# Fitting a helical minibinder to an HTH cro/C1-type protein

The site on this HTH cro/C1-type domain-containing protein poses a mixed chemical problem. Leucine, isoleucine, alanine and tyrosine side chains lie close to charged groups and exposed loop backbone, so a binder must cover nonpolar surface without stranding polar atoms away from water.

Target sequence: MTPATGTLNVLYDLGLEDAADLTAQAQLAIKINDLIDQRQLTQAQVAALTGMTQPKVSQIRRYQLRNISLERLMRALVALDQHVEIRVRKARPSASAGISVTA

Starting minibinder, 67 residues in three helices: MSPKEIREYILSTLKEEIKKNGGPSEEELKKLFDKIIKKLGVKDEYEKKILYSILMQLYEKIKEELQ

This is the structural model for those sequences.
Amino acid sequence: MTPATGTLNVLYDLGLEDAADLTAQAQLAIKINDLIDQRQLTQAQVAALTGMTQPKVSQIRRYQLRNISLERLMRALVALDQHVEIRVRKARPSASAGISVTA
Amino acid sequence: MSPKEIREYILSTLKEEIKKNGGPSEEELKKLFDKIIKKLGVKDEYEKKILYSILMQLYEKIKEELQ
């Protein structure tokens, strides 16, 4: 199985009505958590940098994202010194419309 | 496994675990997600993280629905 393409296709094929949102939230949270790990930041330091409470930081660390908007995740990335670019284009005829985050 | 079989495996596995004696601890949940990821044959570390996050979000949704 081709790891990257096959796994993401399976997730979209799960038939969940909010699969695109779940994937986008996951991709943003992964970027946040990778930065936290790379910089060896404590949850208190992340909270101070992002303006989030420590419980909210803990939710992101554990991927408990149902009540954390894409906007909140993007703002956290900006607070962690990342530049977020949003590109909108027409969906291709062979693909469903969705939201994706590049690696 | 077909897409429908994968979906049923994931959903039934999560529902069964939630219904056990007060639900799984955080450690038990991580072990369950790692088991599911292994069963699905996912090897790439980035893809493992994606699937882990999706499983956590599905778990939260199902737990909320079963209450």

All structures and effects of sequence changes here are inferred from computation, not measured. Each candidate edits the parent sequence, meaning the best design so far. Target residues are identified as such, and all others belong to the binder.

Initially, helix 3 makes most of the interface, running from target Ile30 past target Ala26 and Tyr63 to target Arg66. Helix 1 meets target Asp13 and Leu14.

## 1. R7M, S53D, E60D

With R7M, S53D and E60D, the candidate is a far poorer predicted binder and cannot be placed reliably. In the parent sequence, Arg7 hydrogen-bonds to the backbone of target Leu14, Ser53 faces target Ala26 and Tyr63, and Glu60 meets target Gln64 and Arg66. Burying a carboxylate at 53 is plausibly costly, although the edits cannot be separated.

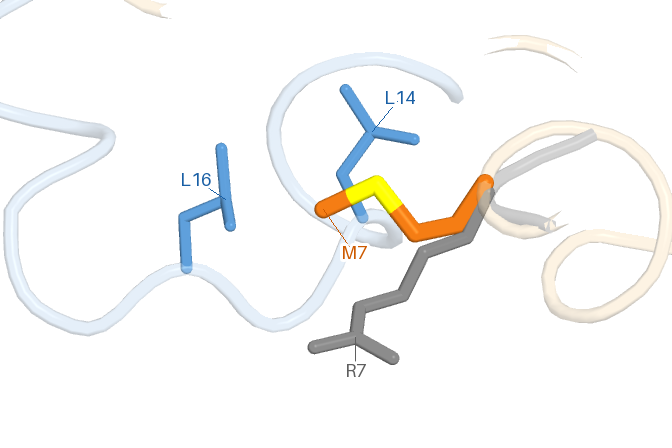
R7M overlaid on the parent pose near target Leu14 and Leu16, with the old side chain gray, the new orange and target residues blue. Each close-up shows one of several predicted models, with close polar atoms joined by dashes; some don't hold up in repeat predictions, and the text doesn't count them.

## 2. I6Y, E47I, S53M, Q57D

Combining I6Y, E47I, S53M and Q57D is expected to give a much weaker binder. No dependable pose emerges, leaving only the old contacts as clues. Ile6 grazed target Val10 and Leu14, and Glu47 met target Thr7. Methionine may overfill the space at 53, while Asp57 cannot donate the hydrogen bond that Gln57 made to the backbone of target Leu22.

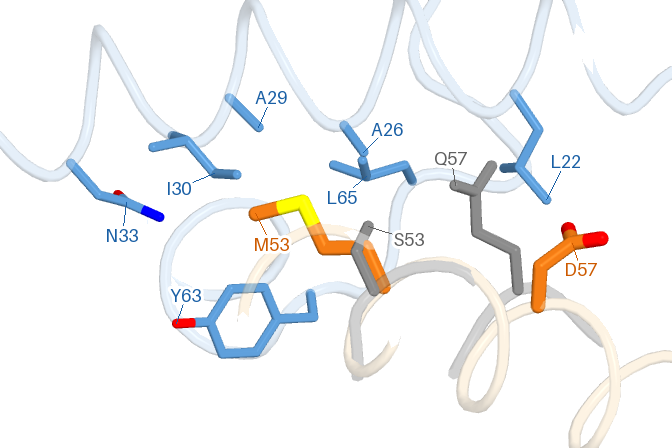
Q57D and S53M among target Leu22, Ala26, Ile30, Tyr63 and Leu65.

## 3. Y46F, K49R, S53D

The helix 3 edits Y46F, K49R and S53D make a far poorer predicted binder, again of uncertain placement. Tyr46 and Lys49 both lay against target Ile30, with the lysine also pairing with target Asp34. Their replacements preserve the ring and the charge, so suspicion falls on the recurring Asp53.

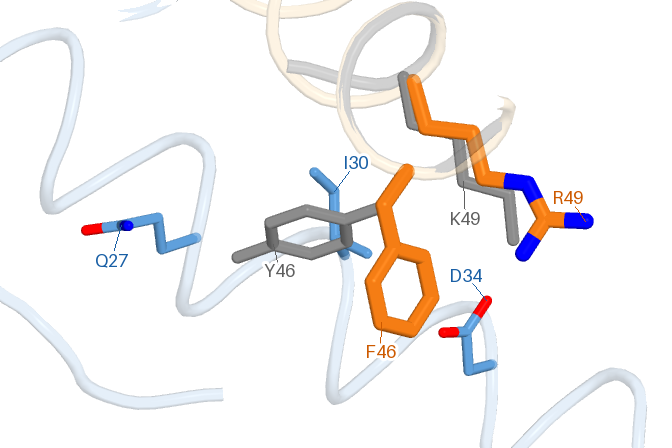
Y46F and K49R overlaid on the parent pose beside target Gln27, Ile30 and Asp34.

## 4. I6K, R7K, E26D, E47L

The candidate carrying I6K, R7K, E26D and E47L is expected to be a stronger binder, and it becomes the parent sequence.

Lys6 rests against target Leu14, which isoleucine only grazed. Lys7 makes a backbone-to-backbone hydrogen bond with that leucine, touches target Gly15 and pairs with target Asp18. On helix 2, Asp26 turns a marginal contact with target Arg62 into a salt bridge. Leu47 meets target Val10, where glutamate met target Thr7. Better charge pairing and a better nonpolar match may both contribute.

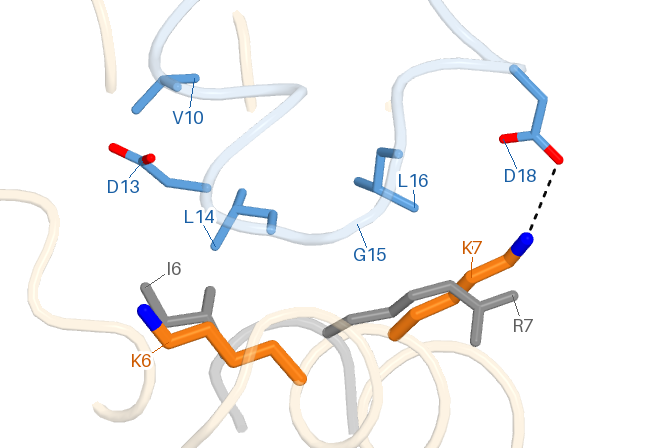
R7K and I6K near target Val10, Leu14, Gly15 and Asp18.

## 5. L47G, I50V, I54V

Trimming helix 3 with L47G, I50V and I54V yields a poorer predicted binder. Gly47 loses target Val10. Val50 and Val54 keep target Ile30 and Leu22, respectively, while exchanging other neighbors, and Lys7 loses its contacts. Glycine both removes a side chain and tends to destabilize helices, making it a reasonable suspect, but the valines' share is unresolved.

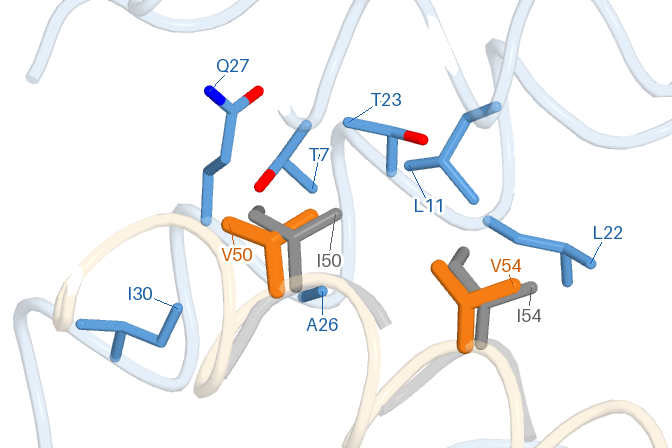
I50V and I54V with target Thr7, Leu11, Leu22 and Ile30.

## 6. I50V, S53A, Q57M, E60Q

Together, I50V, S53A, Q57M and E60Q produce a better predicted binder, and all are carried forward.

Met57 keeps glutamine's contacts with target Leu22 and Leu65 and adds target Gln25 and Ala26, as suits a flexible nonpolar chain. Gln60 hydrogen-bonds to the backbone of target Leu65 and Arg66; its amide can donate where glutamate can only accept. Ala53 retains target Ala26 and Tyr63 with no hydroxyl to bury. Val50 trades target Gln27 for target Thr7 and is evidently tolerable in this company.

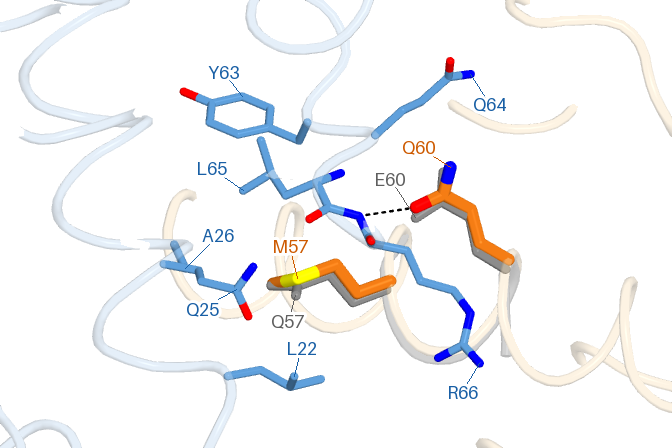
Q57M and E60Q beside target Leu22, Gln25, Ala26, Leu65 and Arg66.

## 7. E17G, L40I, I54V, Q60M

After E17G, L40I, I54V and Q60M, the design is expected to be a much weaker binder. Ile40 gains target Leu14, but Val54 lets go of target Leu11 and Leu22. Met60 lacks the amide that bonded to the loop backbone and only brushes target Arg66. Both losses probably matter, and Gly17, away from the interface, may also loosen helix 1.

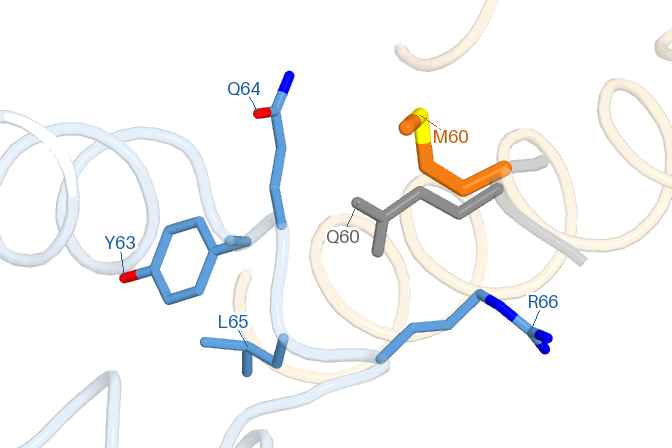
Q60M beside the target loop from Tyr63 to Arg66.

## 8. Y46F, V50T, A53M, M57A

Y46F, V50T, A53M and M57A leave a far poorer predicted binder with no trustworthy placement. Phe46 lacks the hydroxyl that could bond to target Gln27, Thr50 brings polarity to a position facing target Ile30, and Ala57 gives up methionine's reach across target Leu22 and Leu65. Met53 again accompanies a lost pose, consistent with crowding near target Ala26.

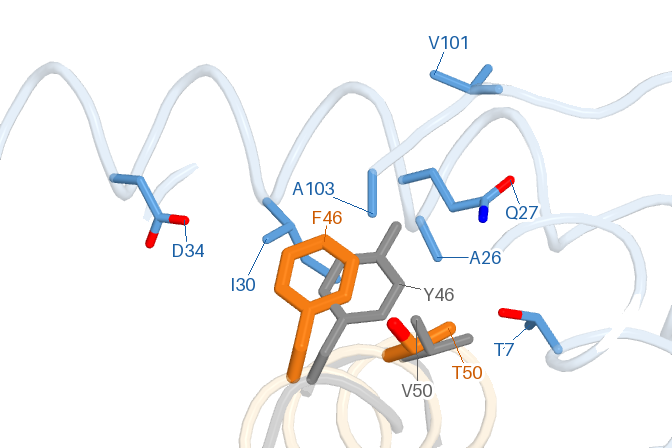
Y46F and V50T overlaid on the parent pose near target Thr7, Gln27, Ile30 and Ala103.

## 9. L47H, K49I, L58M

With L47H, K49I and L58M, predicted binding is essentially unchanged, and the parent sequence stays. His47 adds hydrogen bonds to target Thr7 and the backbone of target Pro3. Ile49 keeps target Ile30 and exchanges the salt bridge with target Asp34 for contact with target Tyr63. Met58 touches target Leu16, as leucine did. The salt bridge appears dispensable, although gains and losses could be cancelling.

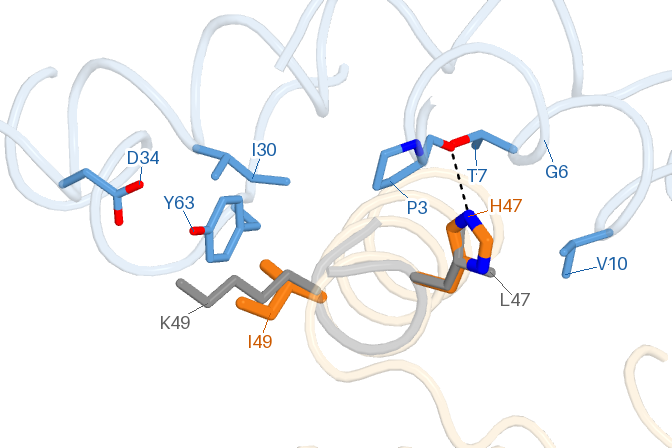
L47H and K49I with target Pro3, Thr7, Ile30, Asp34 and Tyr63.

## 10. L47K, M56Q, K61E

Introducing L47K, M56Q and K61E gives a far poorer predicted binder. Lys47 loses target Thr7, and Gln56 keeps target Tyr63 but drops target Gln64. Glu61 might seem a natural partner for target Arg66, yet it forms no lasting contact, whereas lysine lay against that arginine. The unedited Gln60 also loses its backbone hydrogen bonds, suggesting a wider disturbance along the target loop.

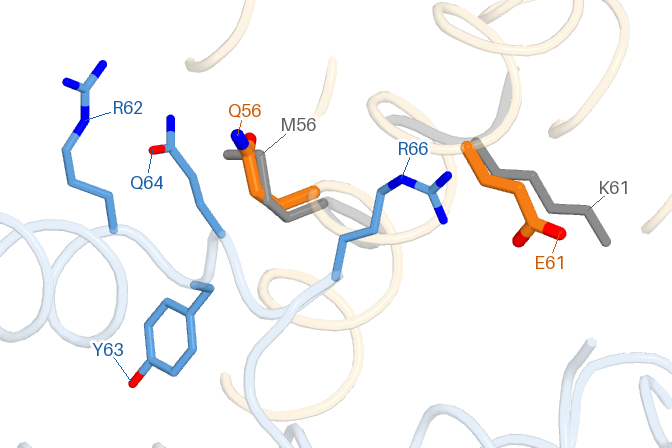
M56Q and K61E near target Arg62, Tyr63, Gln64 and Arg66.

## 11. K7R, M56Q, M57Q, Q60E

This candidate joins M56Q to the reversions K7R, M57Q and Q60E, and is expected to be a much weaker binder. Arg7 gains backbone hydrogen bonds and a salt bridge with target Asp18. However, Gln57 gives up target Gln25 and Ala26, Glu60 loses the bonds to the loop backbone, and Lys61 leaves target Arg66. Gln56 keeps methionine's neighbors. The gains on helix 1 apparently cannot offset the losses on helix 3.

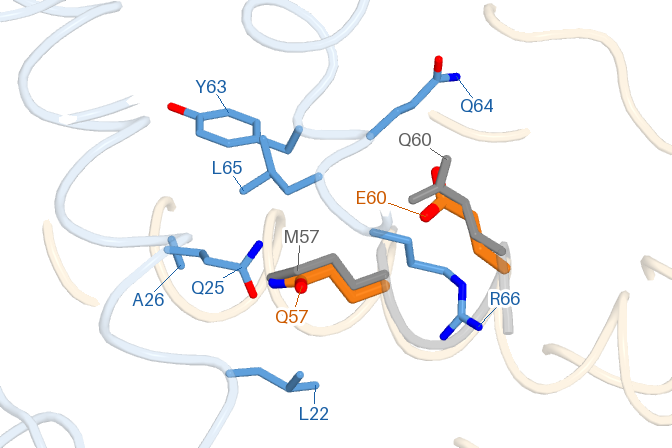
M57Q and Q60E with target Leu22, Gln25, Ala26, Leu65 and Arg66.

## 12. L40I, V42I, I54V, Q60E

The edits L40I, V42I, I54V and Q60E result in a poorer predicted binder. Ile40 and the loop residue Ile42 pick up target Leu14 and Val10, respectively. Meanwhile, Val54 no longer reaches target Leu22, and Glu60 stays beside the target loop without bonding to its backbone. Even conservative edits can remove a needed methyl group or donor.

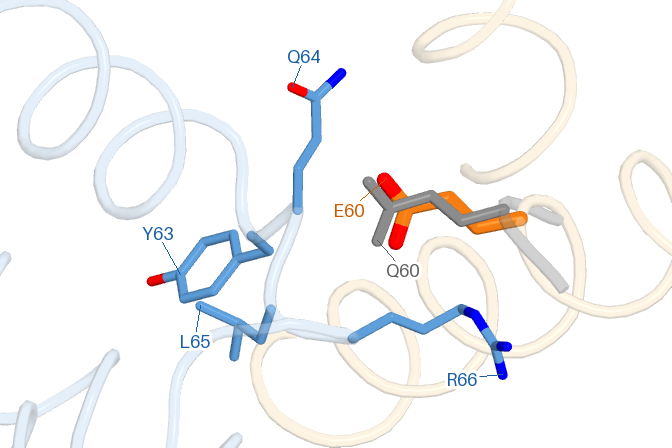
Q60E next to target Tyr63, Gln64, Leu65 and Arg66.

## 13. L47D, V50K, L51Y, Y52E

Rewriting helix 3 with L47D, V50K, L51Y and Y52E is expected to make a much weaker binder. The pose shifts: Asp47 and Glu52 scarcely reach their respective partners, target Thr7 and Tyr63, and Tyr46 loses its bond to target Gln27. Lys50 still meets target Ile30, and Tyr51 finds target Val10. Placing several charges along a largely nonpolar surface is the likely difficulty.

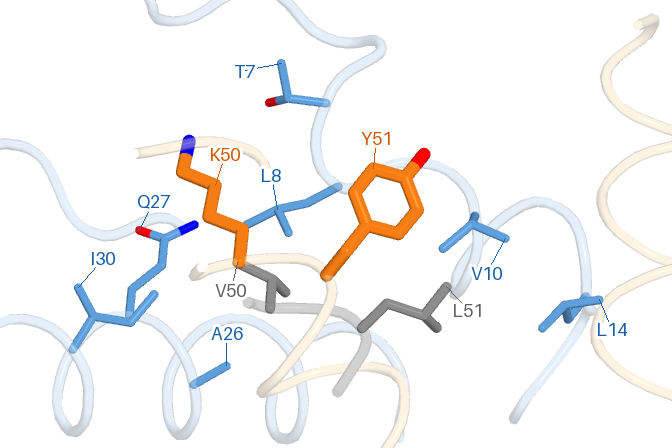
V50K and L51Y among target Thr7, Val10, Leu14 and Ile30.

## 14. P3L, G22P, L40V, Q60E

A candidate with P3L, G22P, L40V and Q60E is a poorer predicted binder. Leu3 keeps target Asp13 and adds target Gly6 and Asn9, while positions 22 and 40 remain off the interface. Glu60 once more lacks the hydrogen bonds to target Leu65 and Arg66. The repetition strengthens the case for glutamine, though it is not an isolated test.

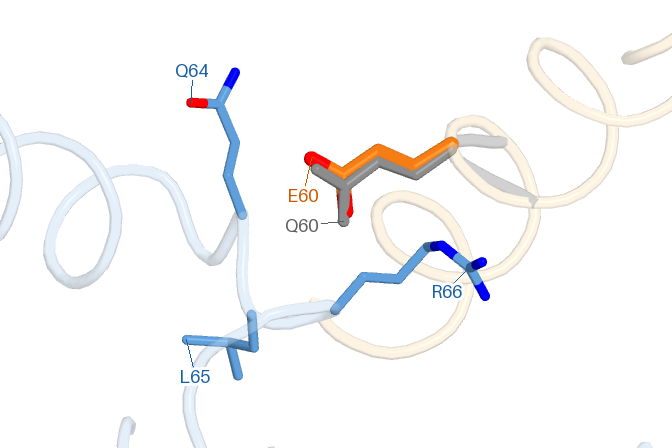
Q60E near target Gln64, Leu65 and Arg66, with the parent binder overlaid on the new pose.

## 15. K6R, Y52W, E64D

K6R, Y52W and E64D each preserve a chemical class, and the result is expected to be a weaker binder. Arg6 gains a hydrogen bond to the backbone of target Asp13, and Trp52 stays against target Tyr63. Asp64 keeps the salt bridge with target Arg66 but no longer lies along it. These modest changes do not clearly explain the decline.

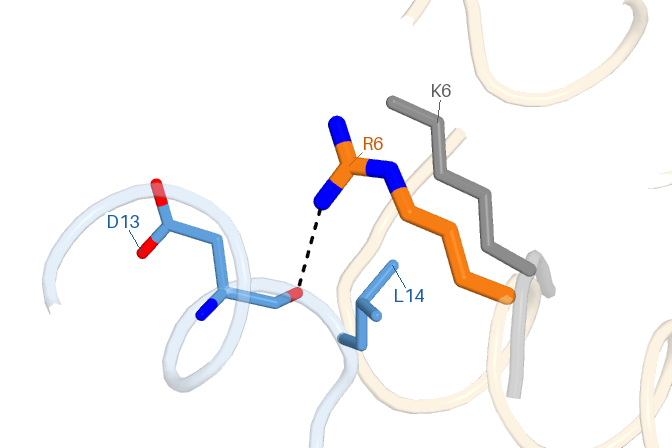
K6R beside target Asp13 and Leu14.

## 16. P3A, K6Y, L40K, Y46R

From P3A, K6Y, L40K and Y46R comes a poorer predicted binder. Tyr6 and Lys40 both meet target Leu14, but Ala3 only skims target Asp13. Arg46 loses tyrosine's hydrogen bond to target Gln27 and its contact with target Ile30. A ring tipped with a hydroxyl may suit this partly polar patch better than a flexible cation does.

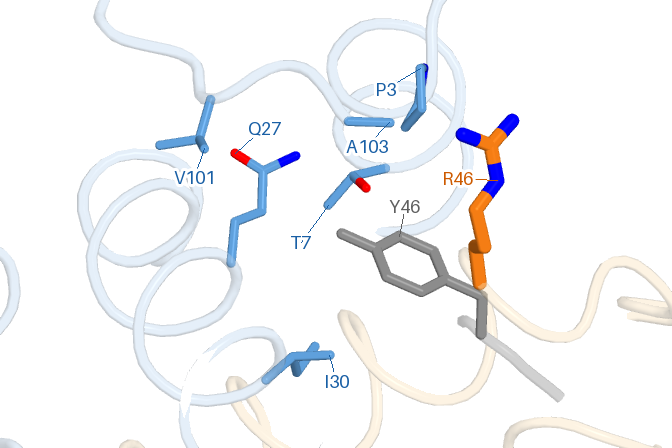
Y46R near target Pro3, Gln27, Ile30 and Ala103.

## 17. L11F, P24A, K49L

With L11F, P24A and K49L, the candidate is expected to be a stronger binder, and the edits are kept.

On helix 1, Phe11 reaches target Leu16, where the smaller leucine had no regular partner. Leu49 gives up the salt bridge with target Asp34 and spans target Ile30 and Tyr63. Val50 and Leu51 take over contact with target Leu11 from Ile54, while Ala24 sits in a loop off the interface. Broader nonpolar coverage is a plausible cause, but Ile49 made the same exchange in a neutral candidate, so Leu49 cannot be given sole credit.

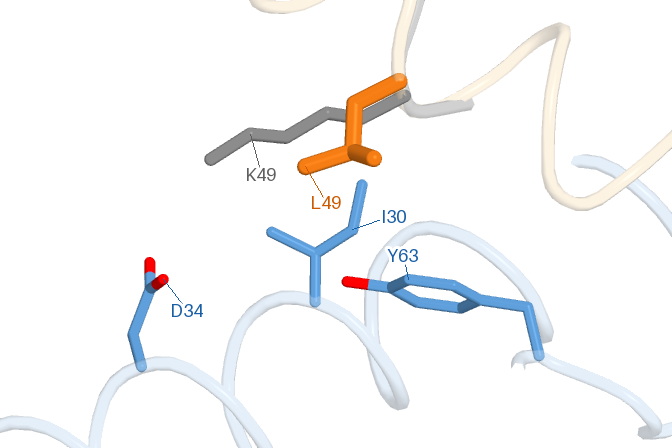
K49L with target Ile30, Asp34 and Tyr63.

## What this target asks of a binder

Candidate 17 is the best design overall, a far better predicted binder than the start, with a confidently modelled interface. It combines the edits of candidates 4, 6 and 17.

Final sequence: MSPKEKKEYIFSTLKEEIKKNGGASDEELKKLFDKIIKKLGVKDEYLKLVLYAILMMLYQKIKEELQ

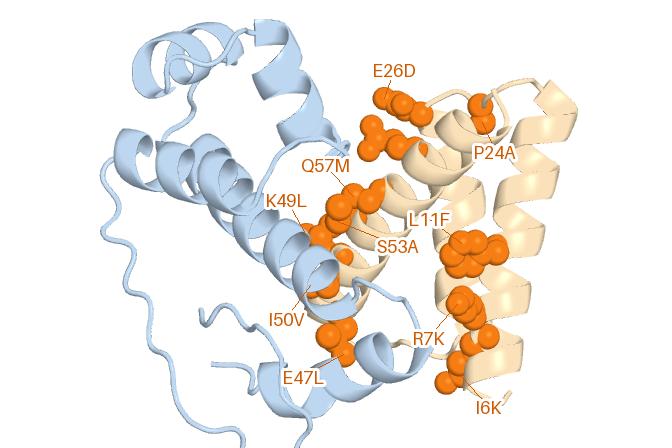
The final complex, with the target pale blue, the binder pale orange and side chains that differ from the start as orange spheres.

The predictions favor a largely nonpolar face on helix 3. Leu47, Leu49, Val50 and Leu51 together cover target Thr7, Leu11 and Ile30. Ile54 and Met57 reach target Leu22, while Tyr52, Met56 and a small residue at 53, here alanine, meet target Tyr63. Leu58 and Phe11 cover target Leu16.

Polar groups are favored where they have a definite partner: an amide at 60 for the backbone of target Leu65 and Arg66, tyrosine at 46 for target Gln27, and acids at 26 and 64 for target Arg62 and Arg66, respectively.

Because the edits came in groups, individual preferences remain inferences. The most consistent predictions argue against aspartate or methionine at 53, shortening Ile54 to valine, and replacing Gln60. They also discourage adding charge to the nonpolar face, or trading helix 3 contacts for new ones at the rim.